The target was a conjugal transfer protein.

Target sequence: MEKLQNRGECGKLIVKDGWLKCPSCRKRLLRVERDTAAHNLIVYCRNCKRSVTVDIDRGQCFESQSPT

Starting minibinder sequence: GPSYEILDEKEVEILGYKVKLIIIAGDIKPPNNYLAFVPQVDEDIDVIAFARIGEGEIDVIIHVDEKVAKDKKLREKAFEEAIENLEDYLKNQ

A model of the two together, with the target as the first chain:
């Protein structure tokens, strides 16, 4: 069984003022709180026309490492 | 009972999909494996939408705060922006 997403520096996304920020344009993507948890959430940035797939654990957001 | 309240519902067709949208207020957690996007309903007001894309159908949950919940024009704008955001996503796949 694969390990869950590596923590720390690998794949970590910016969360500011309770909001996940787009890595390209910094627009607000998703509100996250300390108890927020999600797996494989596809977050679309309309400004960039791109998605980032994220895992959220206790308000920290990481880019998903799930295989195709 | 549920910890959220359904305020409005709408059904539309987008690019061949039957799309059912609801606007809810209250406590909700992001659902796993959903598409998420942030429709902008006013200069300083955003809402969050979650979409489950199935085969030929899409369910959309638009989660709003109290300011949007109390204002019918903002709720209607939330539908409009969510639809536009979803169509944009589908076209850019």
């Amino acid at each position: 069984m694969e390990k869950l997403q590596n923590r720390g520096e690998c794949g970590k996304l910016i969360v500011k003022d309770g909001w996940l920020k787009c890595p390209s344009c910094r627009k607000r993507l998703l509100r996250v709180e300390r108890d927020t948890a999600a797996h494989n959430l596809i977050v679309y940035c309309r400004n960039c026309k791109r998605s980032v797939t994220v895992d959220i654990d206790r308000g920290q957001c990481f880019e998903s490492q799930s295989p195709t | 009972g549920p910890s959220y309240e359904i305020l409005d519902e709408k059904e539309v067709e987008i690019l061949g999909y039957k799309v059912k949208l609801i606007i809810i207020a209250g406590d909700i957690k992001p659902p796993n494996n959903y598409l998420a996007f942030v429709p902008q309903v006013d200069e300083d007001i955003d809402v969050i939408a979650f979409a489950r894309i199935g085969e030929g159908e899409i369910d959309v949950i638009i989660h709003v705060d109290e300011k949007v919940a109390k204002d019918k024009k903002l709720r209607e704008k939330a539908f409009e922006e969510a639809i536009e955001n979803l169509e944009d996503y589908l076209k850019n796949q």

All structures and binding outcomes described here were predicted by computation, not measured.

The first candidate, K29E/N33S/L35G, was a poorer predicted binder than the starting design, which remained the incumbent. In that design, binder N33 hydrogen-bonded to target H39 and N40, binder L35 rested against target I42, and binder K29 had no consistent partner. The candidate could not be placed reliably on the target. Glycine may have cost both side-chain packing and strand stability, but its effect was not isolated.

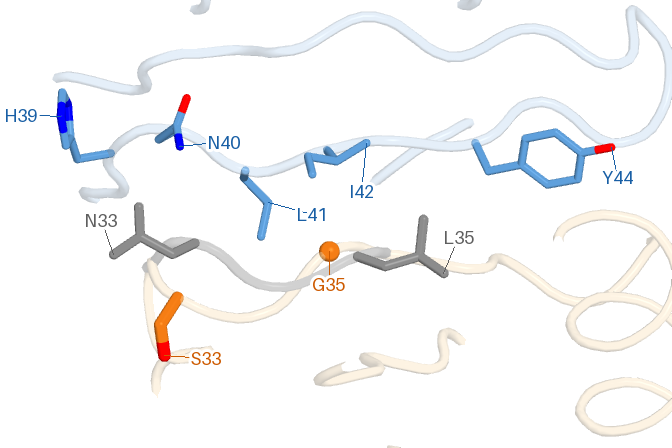
N33S/L35G near target H39, N40, L41, I42 and Y44, overlaid on the earlier pose, with old side chains gray, new ones orange and target residues blue. The close-ups each come from a single predicted structure, whose polar contacts are dashed; the text goes by what most predictions agree on, which may be fewer bonds.

N32L/F37M/Y89M ranked lower than the incumbent. Binder N32 had lain against target A38 and H39 and bonded to the H39 backbone, which a leucine side chain cannot do. Binder Y89 had packed against target Y44, and binder F37 had grazed it. No dependable binding arrangement emerged, leaving the new contacts unknown.

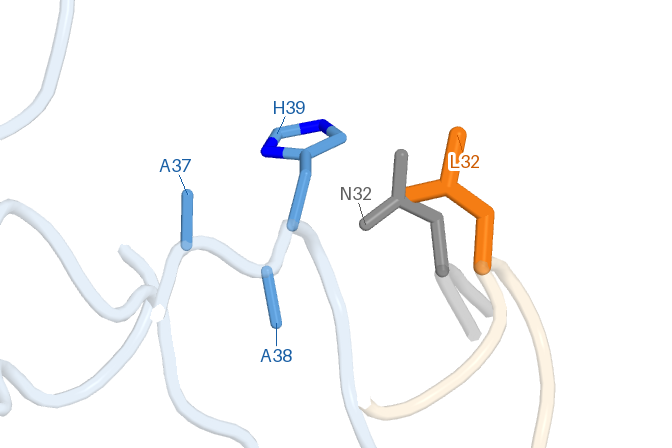
N32L near target A37, A38 and H39, overlaid on the earlier pose.

N33S/F50L also ranked lower. The edits shortened binder N33, a hydrogen-bond partner of target N40, and removed the ring that binder F50 had set against target L30. Either smaller side chain may have fallen short of its partner, but the modelled complex was too uncertain to tell.

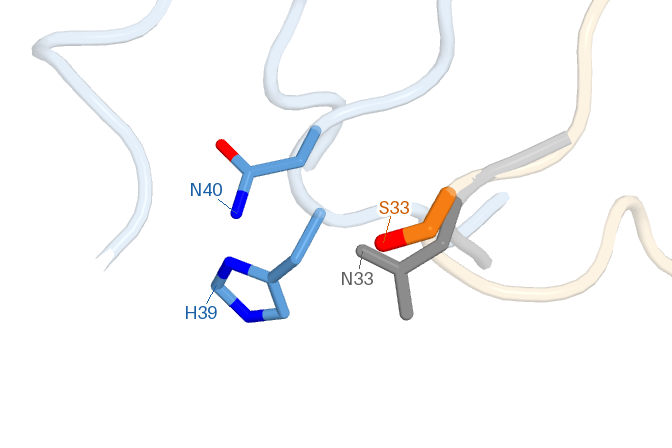
N33S with target H39 and N40.

N85T gave a better predicted binder and became the incumbent. In the binder's second helix, asparagine had packed only against target R46. Threonine kept that contact, added a hydrogen bond to R46 and reached target Y44. Its hydroxyl and methyl groups plausibly suited a site with both charged and aromatic surfaces. Elsewhere, binder D46 gained a salt bridge to target R31.

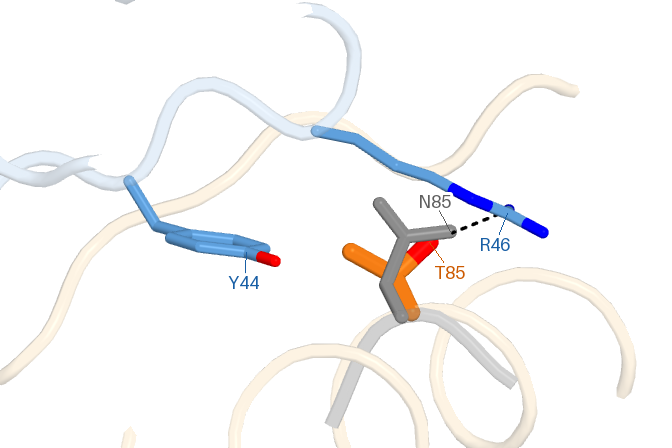
N85T with target Y44 and R46.

With D46P/D88G, the design ranked lower. Binder position 46, in the fourth strand, exchanged its salt bridge to target R31 for packing against target W19. Glycine at binder position 88 gave up a hydrogen bond to target Y44 and a salt bridge to target K49, although binder F37 now packed against Y44. The lost polar contacts may have mattered, as may the structural cost of proline in a strand and glycine in a helix.

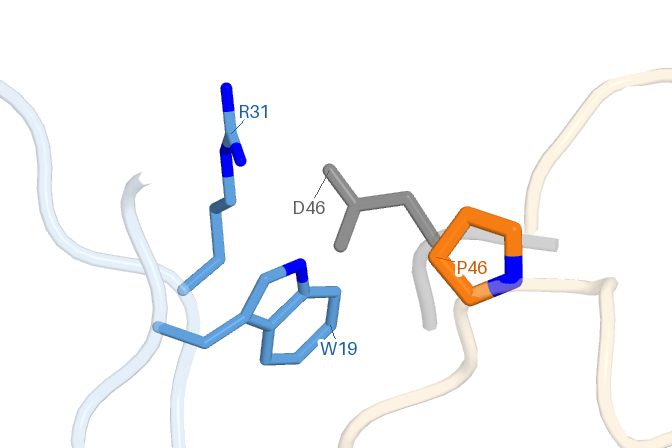
D46P with target W19 and R31.

P30H/D46L/I48N was a far better predicted binder, and all three edits were carried forward. Binder loop residue P30 had contacted only target T36, whereas histidine also reached target L30 and L41 and bonded to the backbone of target R31. Binder L46 traded the R31 salt bridge for nonpolar contact with target W19. Binder N48 retained packing against target L30, adding contact with R31 and a hydrogen bond to its backbone. Binder V38 also met target W19 and L30. Broader packing combined with backbone recognition probably helped, though no edit could be credited alone.

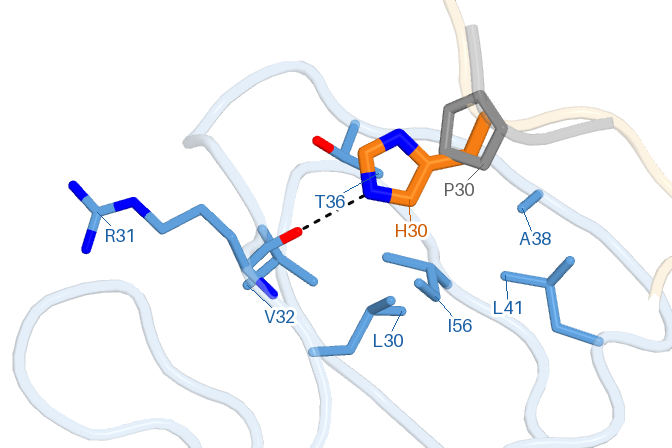
P30H with target L30, R31, T36, L41 and their neighbors.

A36G ranked below the new incumbent. This residue in the binder's third strand kept its backbone hydrogen bonds to target I42 and Y44, while binder H30 lost contact with target L41. Since strand pairing survived, the cost may have come from glycine's greater flexibility.

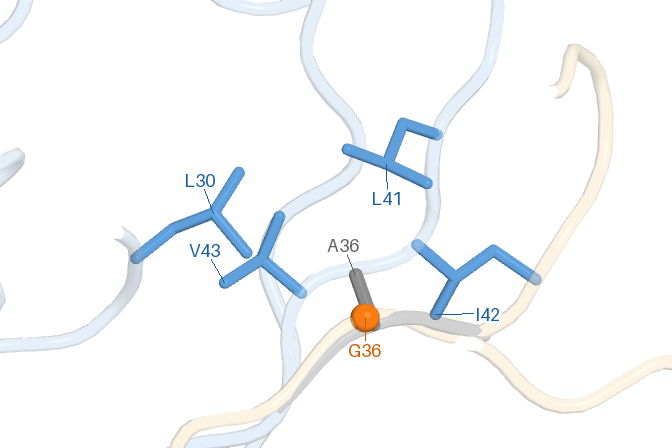
A36G with target L30, L41, I42 and V43.

N33F/F37Y/Y89S produced a far poorer predicted binder. Phenylalanine at binder position 33 lost the hydrogen bonds to target H39 and N40 and only brushed target L41. Nearby, binder H30 and N32 lost their bonds to the target backbone. Binder Y37 stayed marginal, like the phenylalanine before it, and binder S89 still met target Y44 but offered no ring. Both the disturbed loop and the smaller helix residue could have contributed.

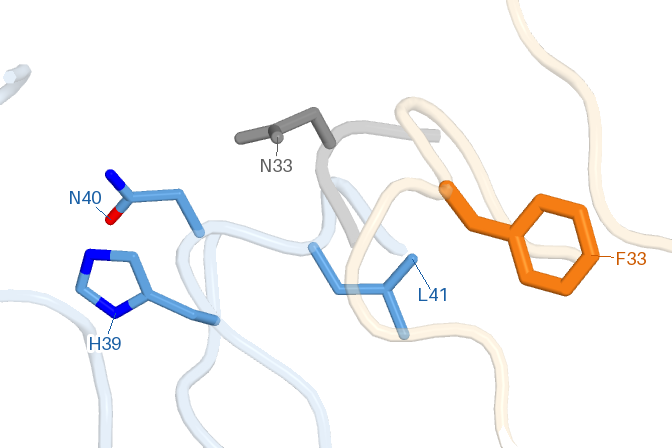
N33F with target H39, N40 and L41.

The single edit E81I ranked lower. Glutamate in the binder's second helix had formed a salt bridge with target R46, which isoleucine scarcely reached. With no other contact changes, the loss of charge pairing was the likely cause.

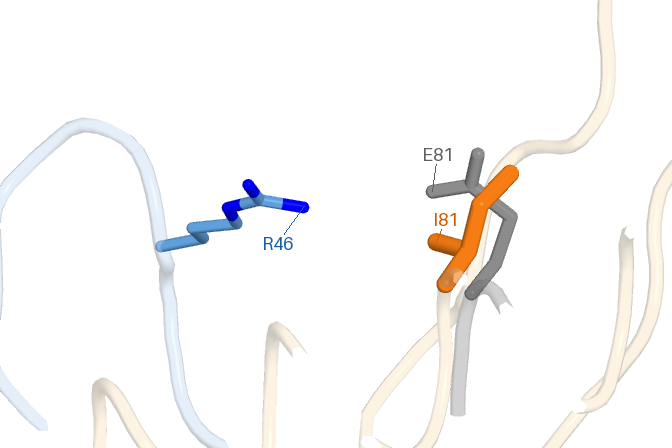
E81I with target R46.

N32Q/Q40M/D42N was a poorer predicted binder. Glutamine at binder position 32 did not retain the bond to the target H39 backbone, and binder H30 lost its contacts with target R31, T36 and L41. Binder position 40 had no stable contact before or after, and binder position 42 lost a faint contact with target R28. The longer amide may have fitted the loop badly, though it was not tested alone.

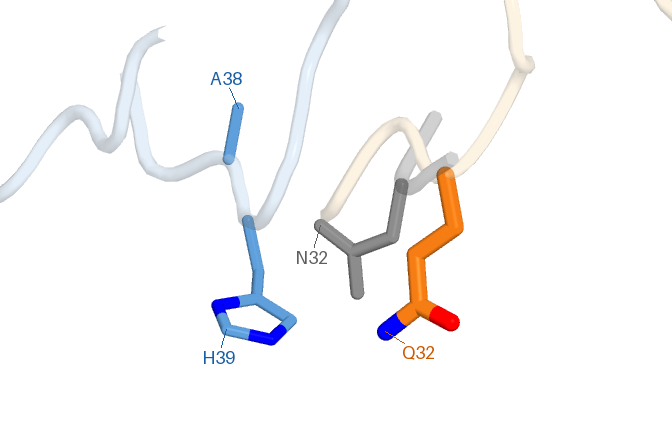
N32Q with target A38 and H39.

H30E/V41W/Y89T ranked far lower. Glutamate at binder position 30 lost histidine's packing and its bond to the target R31 backbone, merely grazing target A37. Binder N33 also lost a hydrogen bond to target N40. Binder W41, like valine, found no lasting partner, while binder T89 still contacted target Y44. A charge beside a largely nonpolar patch and the loss of the tyrosine ring were both plausible costs.

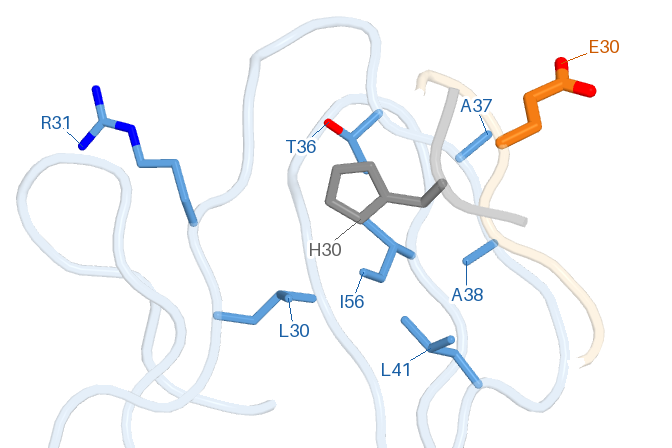
H30E with target L30, R31, T36, A37, L41 and their neighbors.

Y34P/F50Y ranked higher and became the incumbent. Binder P34 preserved the backbone bond to target I42, and binder Y50 packed against target L30 and L41 as phenylalanine had. Binder K29, A36 and L46 gained contacts with target D35, L41 and R28, respectively, while binder H30 lost those with target R31, T36 and L41. Proline may have stiffened the loop leading into the paired strand, but the unchanged contacts at the edited sites did not explain the gain.

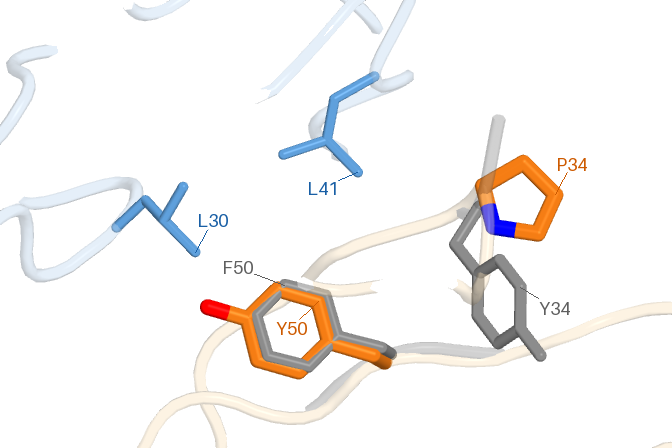
Y34P/F50Y with target L30 and L41.

L35V/F37W made a poorer predicted binder. In the binder's third strand, valine still lay against target I42, and tryptophan made only glancing contacts despite its size. Binder K29 lost its packing and salt bridge with target D35, which suggested an indirect effect on the preceding loop.

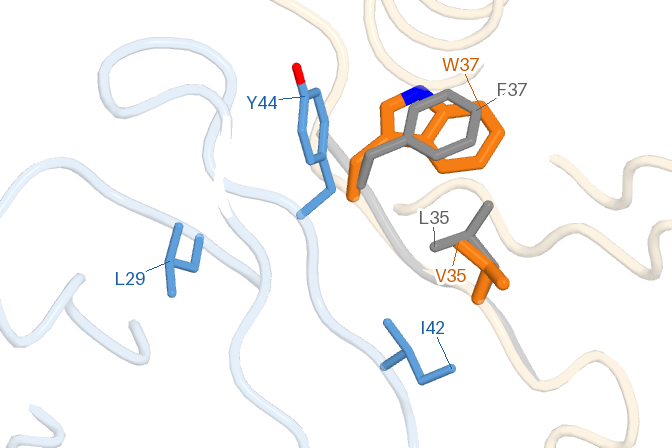
L35V/F37W with target L29, I42 and Y44.

P31L/E84D ranked about level with the incumbent and was not kept. Binder position 31 lost only faint contacts with target A37 and A38. The shorter acid at binder position 84 no longer formed a salt bridge with target R46, nor did binder E81, while binder D88 gained packing there. The contacts did not show why these losses were tolerated.

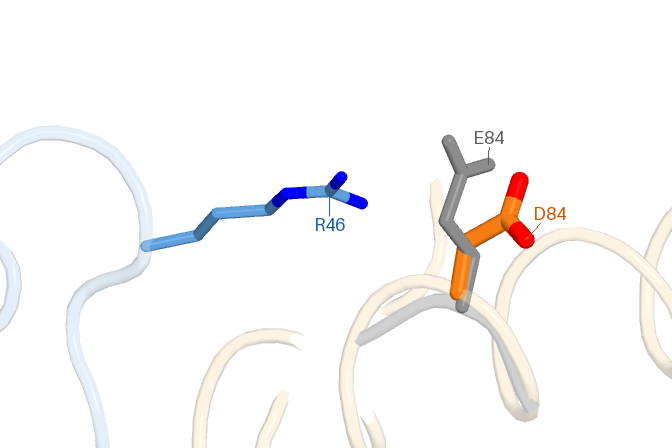
E84D with target R46.

D44E ranked lower. This binder loop aspartate had only skimmed target R28, and glutamate made no persistent contact. Binder L46 lost its packing against R28 as binder V38 gained contact with target W19. These shifts offered no clear explanation.

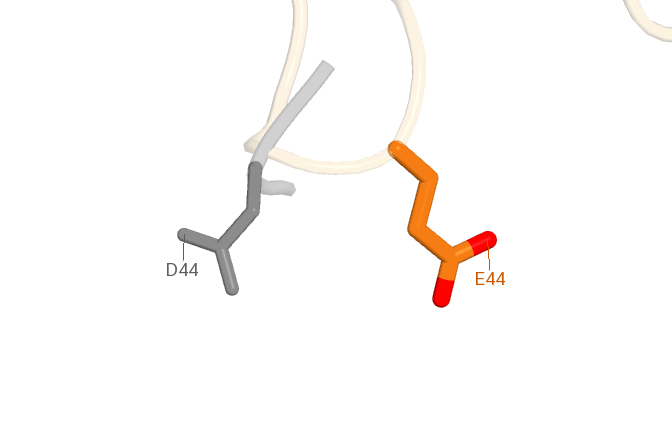
D44E, with the earlier binder overlaid on the new pose and no target residue near enough to draw.

Y89F was a poorer predicted binder. The ring still packed against target Y44, so the tyrosine hydroxyl seemed to matter, although no hydrogen bond from it to the target had been seen. Farther away, target R28 lost packing with binder L46 and gained a bond to the backbone of binder E43.

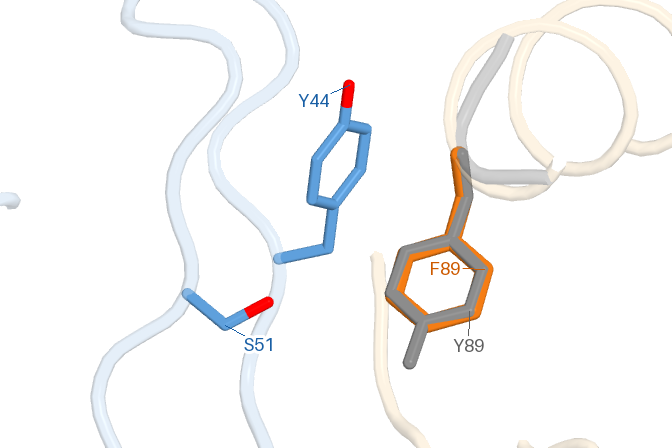
Y89F with target Y44 and S51.

D88S likewise ranked below the incumbent. Serine kept a hydrogen bond to target Y44 and packed against it, but could not replace aspartate's salt bridge to target K49. Binder K29 and Y50 also lost contact with target D35 and L41, respectively. As with the earlier glycine, the result was consistent with a preference for negative charge here.

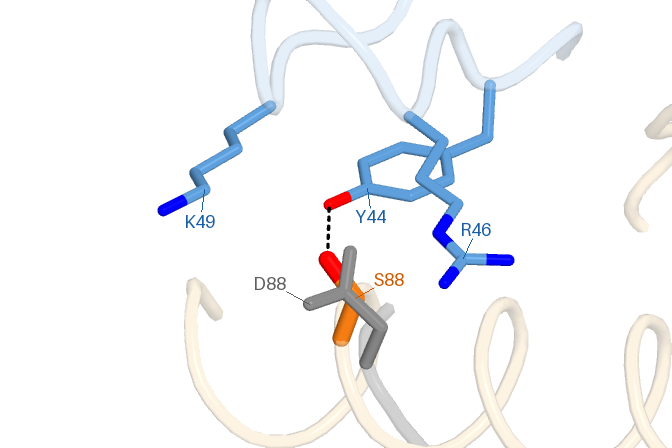
D88S with target Y44, R46 and K49.

Y89E yielded a far poorer predicted binder, even though glutamate still contacted target Y44 and binder N92 gained a hydrogen bond to that residue. The drop exceeded that for phenylalanine, suggesting that an aromatic surface suited this site much better than a flexible acid. The earlier candidates with methionine, serine or threonine here fitted that reading.

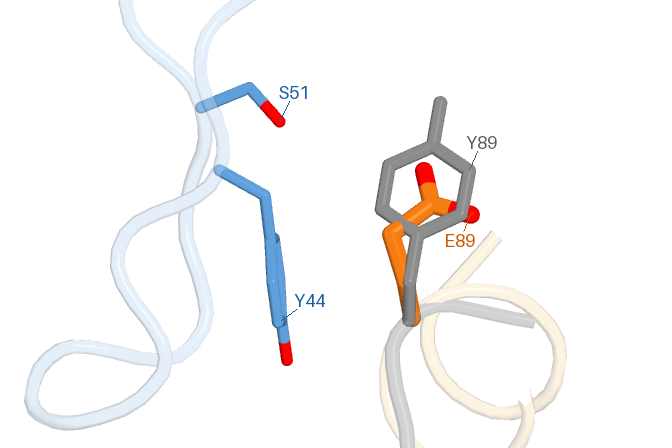
Y89E with target Y44 and S51.

V38W/D88A ranked far lower. Binder V38 had rested against target L29, whereas tryptophan spread across target L30, T36, A38 and L41. Meanwhile, binder Y50 and L46 lost packing with target L30 and R28, respectively, and binder K29 lost its salt bridge to target D35. Binder A88 touched target Y44 but lacked aspartate's polar bonds to Y44 and target K49. The bulky ring may have displaced useful contacts, compounding the loss of the acid.

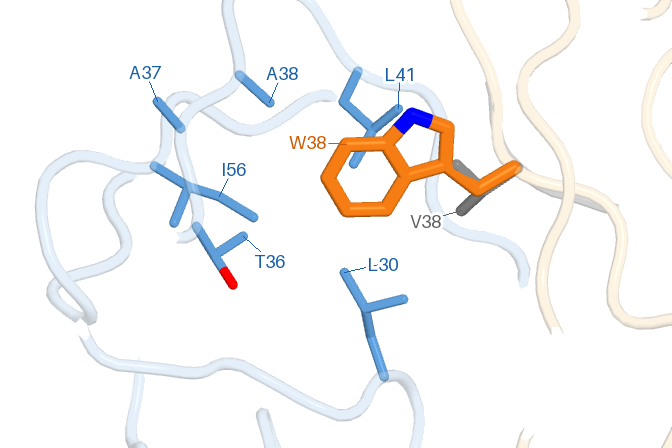
V38W near target L30, T36, A38 and L41, with the earlier binder overlaid on the new pose.

The best design overall carried P30H/Y34P/D46L/I48N/F50Y/N85T and was a far better predicted binder than the start.

Final sequence: GPSYEILDEKEVEILGYKVKLIIIAGDIKHPNNPLAFVPQVDEDILVNAYARIGEGEIDVIIHVDEKVAKDKKLREKAFEEAIETLEDYLKNQ

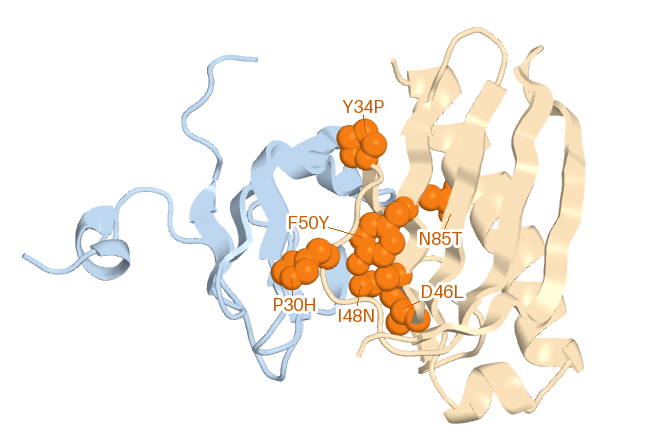
The final complex, with the target pale blue, the binder pale orange and side chains that differ from the start as orange spheres.

Taken together, the predictions favored a binder that paired its backbone with target I42 and Y44 through binder P34 and A36, flanked by the moderately sized nonpolar side chains of binder L35 and V38. On the binder's fourth strand, they favored leucine at 46 against target W19 and R28, an amide at 48 bonding to the target R31 backbone, and an aromatic ring at 50 over target L30 and L41, although these choices were tested only in combinations. In the binder loop, K29 paired with target D35. Candidates replacing binder H30, N32 or N33 ranked lower, though none of these residues was among the main final contacts.

On the binder's second helix, the predictions favored acids at 81 and 88 facing target R46 and K49, threonine at 85 against target Y44 and R46, and tyrosine at 89 against Y44. Binder E84 also paired with target R46, but a candidate with aspartate there held its rank. The predictions argued against glycine in the paired strand, removing the charge at binder 81 or 88, replacing binder Y89 and, less certainly, placing bulky rings at binder 33 or 38.